# Shaping a nanobody against a methionine sulfoxide reductase

The nanobody covers a patch of strands, adjoining loops and one helical face on its target, a peptide-methionine (S)-S-oxide reductase from Bacteroidota. All structures and effects on binding described here come from computation, not experiment.

Target sequence: MGYSTVLFQNKKYGVTRTDFNEGRSTKVYAEALGGNDYISFNFYISEKGGQLRPCEMPRDKVIDFLNNYMPI

Starting nanobody: QWQLVESGGGLVQAGGSLRLSCTASGFTVSTNSMAWYRQTAGNEREWVAFILRGGLTFYAKSVKGRFTISRDNAKNTVYLQMNSLKPEDTAVYYCATDDSRDGLVLNFDYWGQGTPVTVSS

Backbone model:
């Protein structure tokens, strides 16, 4: 489990990571520090790749976050 | 063409530290997701650490708190800092990346040659 802060769309997001399946899977939840936006997806790792699956949100929103967030 | 070259492996005593390097050519490490995997003889490759483009990091349970993945964009290099090493960390370590721009599916089709790490008790 981990917490970090990133910049996205000129706003700070708090990012929480929660592991499951003995660490083979991770839920990522990024919430704007003003509380008016969020990004949520699961990350599944395999022997030679992985998948990120949006949690009840549009695919394009997750892709936009992944392409444009910056660590602080 | 895209290439990855690992270095920094070797023999170390238990409790020691090593830093592995993975230098990329043909692409920029900051625009790609990068991973470290390891493999012992006769076993499937085991995921160790992962850094998404943009910098979010993920670790296998067995190494969390001991290993740190990072990158140096100026050197186009990804590192794996391995601390508090144990004999069970003995493996060939590989770095990997994907060339997919799907955004949600990662296919690690590009792998380095591997760098062996041996941790003696």
């Amino acid at each position: 489990m981990g917490y970090s802060t990133v910049l996205f769309q000129n706003k700070k997001y708090g990012v929480t990571r929660t592991d499951f399946n003995e660490g083979r899977s991770t839920k990522v939840y990024a919430e704007a520090l003003g509380g008016n936006d969020y990004i949520s997806f699961n990350f599944y790792i395999s022997e030679k790749g992985g998948q990120l699956r949006p949690c009840e949100m549009p695919r394009d929103k997750v892709i936009d976050f992944l392409n444009n967030y910056m660590p602080i | 063409q895209w290439q990855l070259v690992e270095s920094g492996g070797g023999l170390v005593q238990a409790g020691g530290s090593l830093r592995l390097s993975c230098t990329a050519s043909g692409f920029t490490v900051s625009t790609n997701s990068m991973a470290w995997y390891r493999q012992t003889a006769g076993n499937e490759r085991e995921w160790v650490a992962f850094i998404l483009r943009g910098g979010l990091t993920f670790y296998a349970k067995s190494v969390k708190g001991r290993f740190t993945i990072s990158r140096d964009n100026a050197k186009n290099t990804v590192y794996l800092q391995m601390n508090s090493l144990k004999p069970e960390d003995t493996a060939v370590y590989y770095c990997a990346t994907d060339d997919s721009r799907d955004g949600l599916v990662l296919n690690f089709d590009y792998w380095g040659q591997g760098t062996p790490v041996t941790v003696s008790s």

Numbering is sequential along each chain, not by an antibody scheme. The binder's CDR2 loop reaches from target strand residues Arg17 and Phe43 to Asn67 and Tyr69. CDR3 follows the target backbone from Lys48 to Leu52 and meets the helix at Arg59 and Ile63.

## Trial 1

L104I, in CDR3, is predicted to impair binding. Binder Leu104 forms a backbone hydrogen bond with target Leu52 and nestles against Leu52, Pro54, Arg59 and Ile63. The variant has no reliable pose. Isoleucine is also hydrophobic but branches nearer the backbone, so shape may matter here.

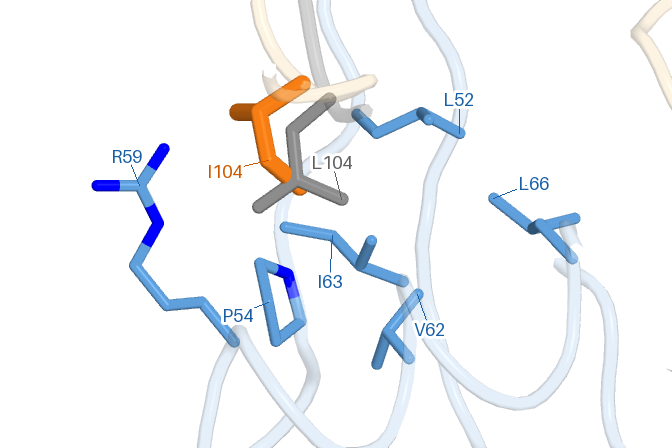
L104I near target Leu52, Pro54, Arg59 and Ile63, with the old side chain gray, the new one orange and target residues blue. These views use one predicted model apiece and draw its polar contacts as dashes; the text goes by what most predictions agree on, which may be fewer bonds.

## Trial 2

L106Q is expected to hurt. Binder Leu106, in CDR3, lies against target Phe43, Gly50 and Leu52 and pairs its backbone with Gly50. The glutamine variant cannot be placed confidently; its amide is probably a poor match for this nonpolar patch.

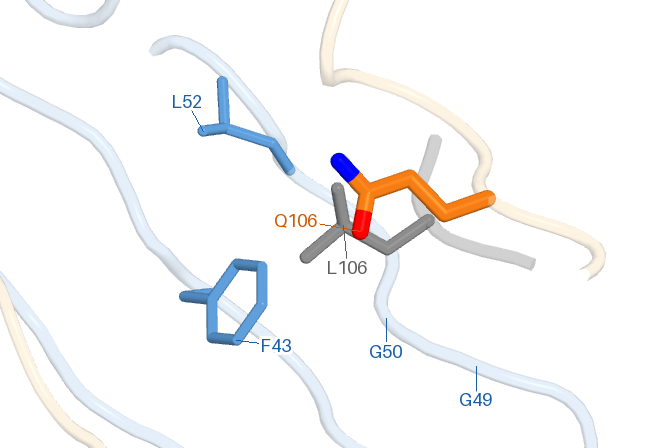
L106Q beside target Phe43, Gly50 and Leu52.

## Trial 3

S100G is predicted to stabilize the complex and gives a new running best. Neither residue at this CDR3 position touches the target steadily. Elsewhere, binder Leu52 gains contact with target Leu66, while binder Phe50 loses target Ile45. Glycine may let the loop settle differently, but the contacts offer no clear explanation.

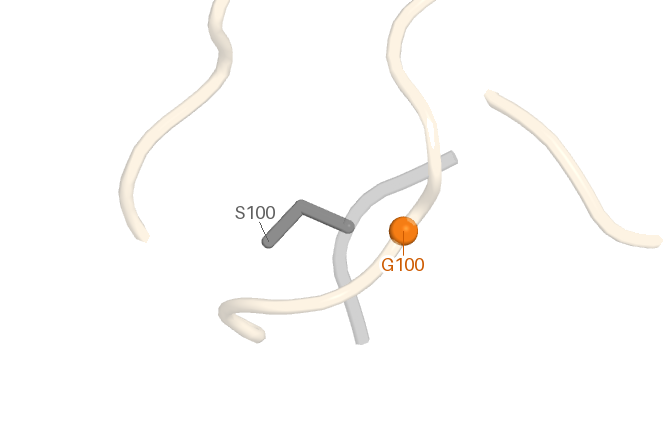
S100G, with no target residue near enough to draw.

## Trial 4

R53H is predicted to diminish binding. In CDR2, Arg53 hydrogen-bonds to target Asn67 and, through its backbone, to Tyr69. Histidine keeps a bond to Asn67, touches target Leu66 and bonds to its backbone, but loses Tyr69. Binder Glu44 and Leu52 also lose packing, and these losses apparently outweigh the gains.

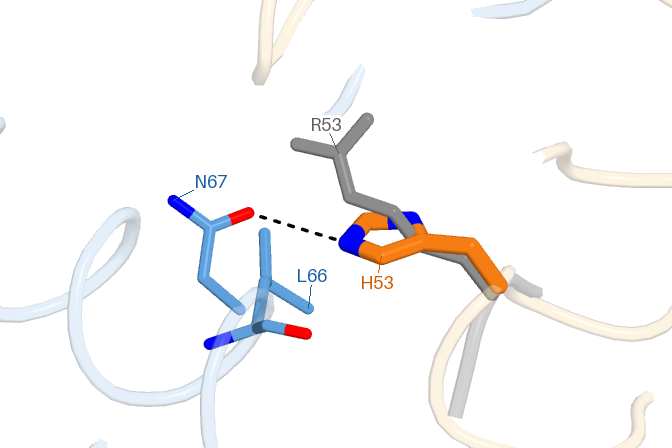
R53H beside target Leu66 and Asn67.

## Trial 5

F58E is predicted to be severely damaging. Binder Phe58, in CDR2, rests on target Arg17, Thr26, Val28 and Phe43. No dependable pose emerges with glutamate, which removes the ring and may bring a negative charge too near target Asp19.

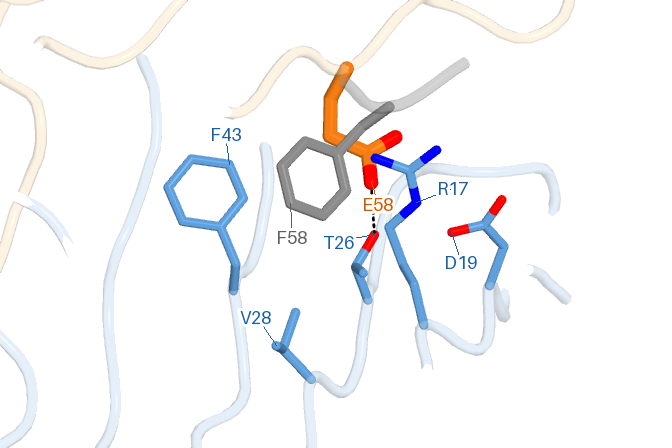
F58E among target Arg17, Asp19, Thr26, Val28 and Phe43.

## Trial 6

F58Y is predicted to destabilize the complex greatly. Tyrosine adds only a hydroxyl to the ring lying on the target strands, yet the binder's placement becomes uncertain. There may be no room for the longer side chain.

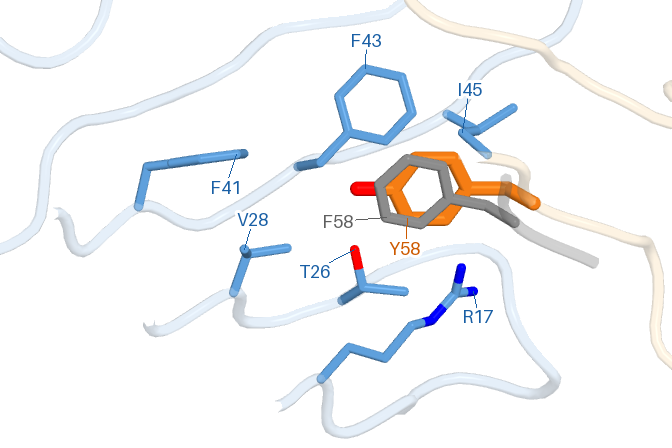
F58Y among target Arg17, Thr26, Val28 and Phe43.

## Trial 7

F50Y/L52F/F58P/L104Y is expected to hurt badly. The original binder residues all provide packing, with target Phe43 or Leu52 among their partners, and the variant yields no trustworthy pose. Larger side chains may crowd the interface and proline may distort the backbone, but no single replacement can be blamed.

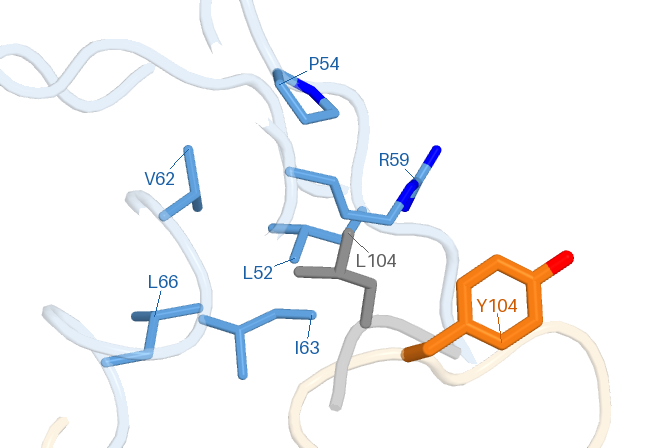
L104Y near target Leu52, Pro54, Arg59 and Ile63.

## Trial 8

L52K is predicted to impair binding sharply. The binder's Leu52, in CDR2, touches the target's own Leu52 and Leu66. Lysine leaves the pose unresolved, plausibly because burying a charge among leucines is costly.

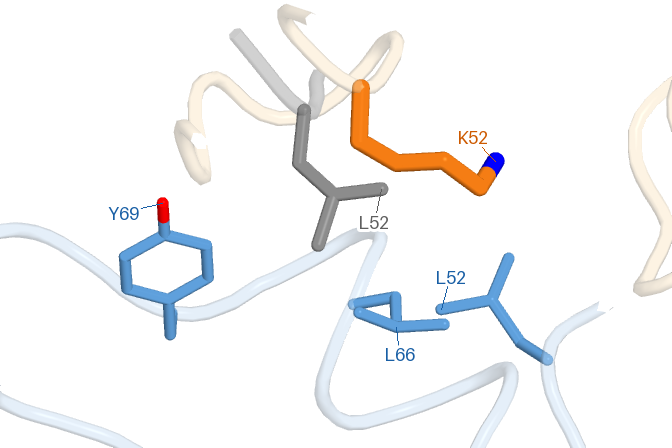
Binder L52K near target Leu52, Leu66 and Tyr69.

## Trial 9

L56G is predicted to destabilize the complex. Binder Leu56 sits against target Val15 and Tyr69, and its backbone bonds to Tyr69; glycine only grazes that tyrosine. Binder Arg53 and Gly55 lose their hydrogen bonds to the target too, suggesting that leucine steadies this stretch of CDR2. A new contact between binder Val105 and target Gln51 does not compensate.

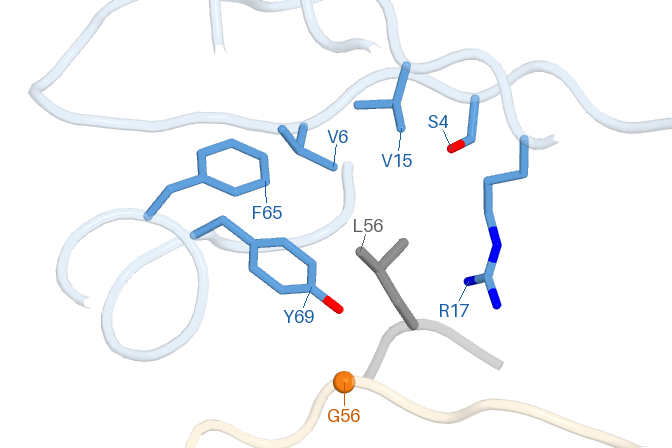
L56G near target Val15, Arg17 and Tyr69.

## Trial 10

G54N/L56I/F58L/L104P is predicted to be highly damaging. Binder Gly54 hardly meets the target, but the other three residues supply packing. No credible pose is found. Proline lacks an amide hydrogen and could disrupt backbone pairing with target Leu52, although its effect is not isolated.

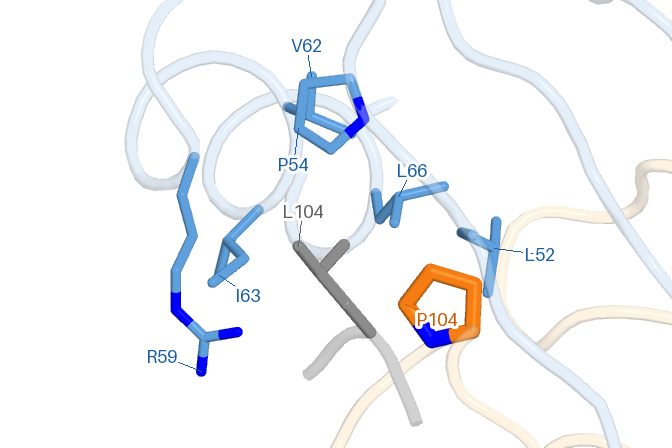
L104P, with the variant laid onto the earlier design's pose, near target Leu52, Pro54, Arg59 and Ile63.

## Trial 11

G54W/T57Q/D102E/V105R is predicted to boost binding, and all four replacements join S100G in the running best. Where binder Gly54 only brushes the target, Trp54 lies against target Leu52, Ile63, Leu66 and Asn67 and hydrogen-bonds to Asn67. At binder position 102, a salt bridge to target Arg59 gives way to packing on Ile63 and a bond to Asn67.

Binder Gln57 retains the backbone bond to target Arg17, while Arg105, like valine before it, makes little contact. The tryptophan's added surface is a tempting explanation, but the gain belongs to the group.

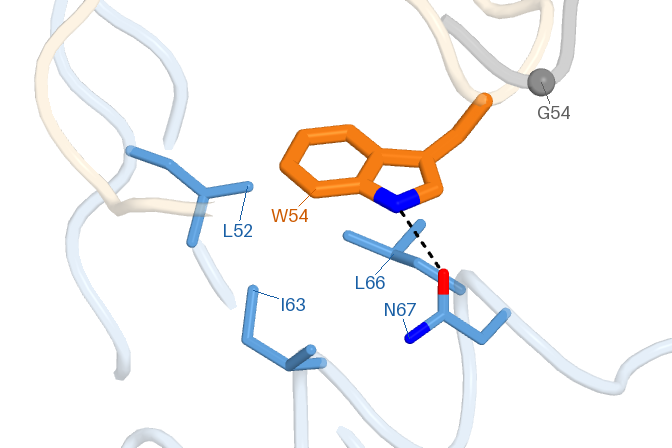
G54W, with the old binder laid onto the new pose, against target Leu52, Ile63, Leu66 and Asn67.

## Trial 12

R105I is predicted to be tolerated, with essentially no change, so the running best keeps arginine. Binder Arg105 skims target Gly50, and isoleucine skims Gly50 and Gln51. Such light contact may explain why very different side chains serve equally.

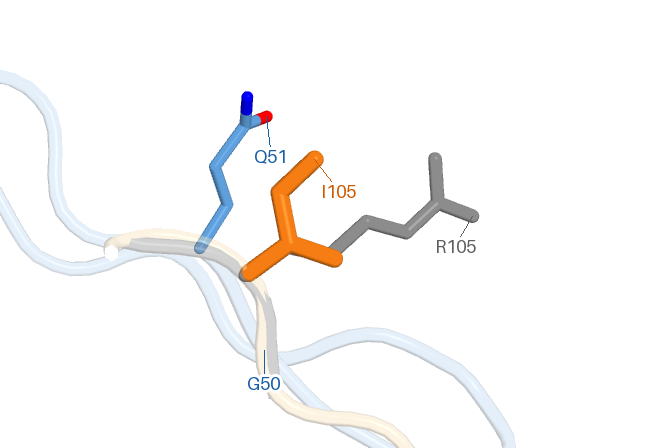
R105I beside target Gly50 and Gln51.

## Trial 13

F50S/F58N/L104W/L106Y is predicted to diminish binding greatly. In CDR2, Ser50 gives up the ring's packing on target Phe43, Ile45 and Gly49, while Asn58 trades some packing for hydrogen bonds to target Arg17, Thr26 and Gly23.

In CDR3, both replacements keep their backbone pairing. However, Trp104 loses target Pro54 and Ile63, and Tyr106 leaves target Phe43 for other contacts, including a bond to the Tyr44 backbone. Binder Glu102 and Trp111 also lose contacts. Poorer hydrophobic packing may be responsible, but the four effects cannot be separated.

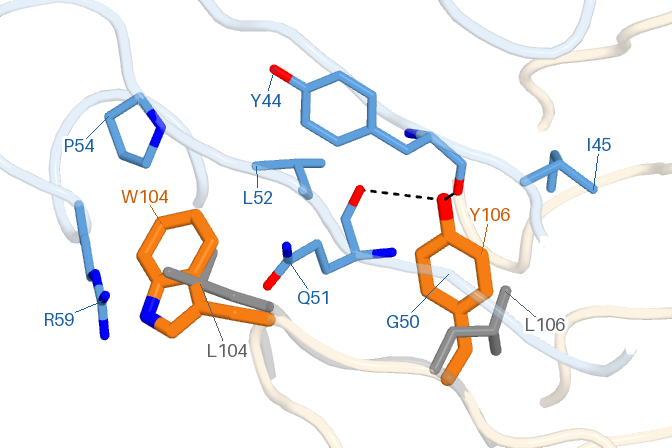
L104W/L106Y near target Tyr44, Ile45, Gly50, Leu52 and Arg59.

## Trial 14

F58D is expected to hurt severely. In the running best, binder Phe58 contacts target Arg17, Thr26, Phe43 and Ile45. Aspartate, like glutamate, produces no convincing pose, again suggesting that a carboxylate does not suit this site.

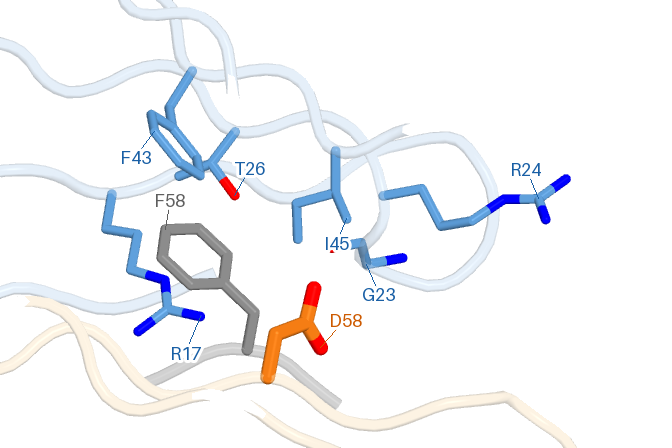
F58D among target Arg17, Thr26, Phe43 and Ile45.

## Trial 15

F58N is predicted to improve binding and is carried forward. Binder Asn58 exchanges the ring's packing for hydrogen bonds to target Arg17, Asp19 and the Gly23 backbone, and binder Leu56 now leans on Arg17.

Asparagine resembles aspartate in size but is neutral and can donate hydrogen bonds, which probably suits target Asp19. It is also much smaller than tyrosine. Its presence in trial 13 shows that an unfavorable combination can contain a replacement that is useful alone.

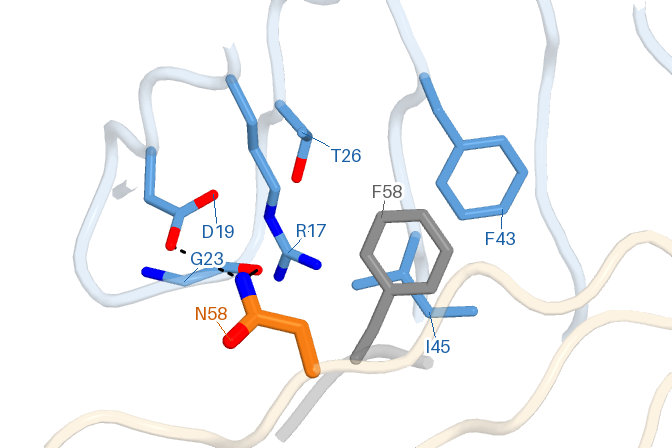
F58N among target Arg17, Asp19, Gly23 and Thr26.

## Trial 16

F50H is predicted to destabilize the complex strongly. Histidine touches target Phe43 and Ile45, as binder Phe50 does, but binder Tyr37 loses its hold on target Ser46, and binder Asn58 its bond to target Asp19. A more polar ring may fit this hydrophobic spot poorly and unsettle its neighbors.

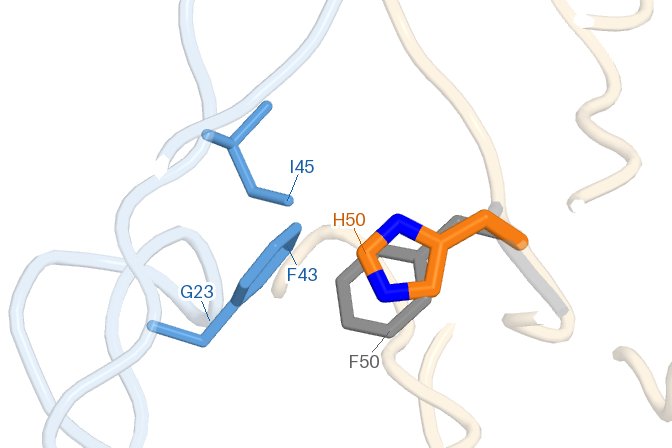
F50H beside target Gly23, Phe43 and Ile45.

## What the target wants

The best design overall carries G54W/T57Q/F58N/S100G/D102E/V105R. It is predicted to bind far better than the starting nanobody, and its interface is modelled with confidence.

Final nanobody: QWQLVESGGGLVQAGGSLRLSCTASGFTVSTNSMAWYRQTAGNEREWVAFILRWGLQNYAKSVKGRFTISRDNAKNTVYLQMNSLKPEDTAVYYCATDDGREGLRLNFDYWGQGTPVTVSS

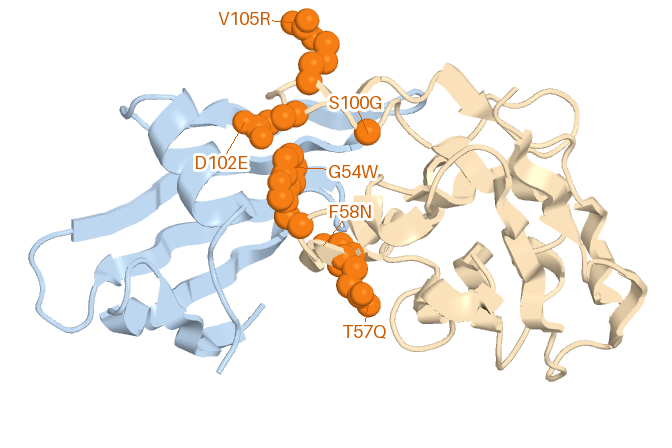
The final complex, with the target pale blue, the binder pale orange and side chains that differ from the start as orange spheres.

The predictions favor a closely fitted hydrophobic core. In CDR3, leucines at 104 and 106 combine backbone pairing to target Leu52 and Gly50 with packing on the helix and Phe43. In CDR2, they favor phenylalanine at 50 over target Phe43 and Ile45, with leucines at 52 and 56.

Around that core, the preferred side chain at binder position 58 is a small neutral amide that bonds to target Arg17 and Asp19. Binder Trp54 and Glu102 engage the helix at Ile63 and Asn67, though their support comes only from a combined trial. Glycine is favored over serine at 100, and 105 accepts arginine or isoleucine.

The predictions argue against acids or tyrosine at binder position 58, histidine at 50 or 53, lysine at 52, glycine at 56 and glutamine at 106. At 104, even isoleucine is disfavored.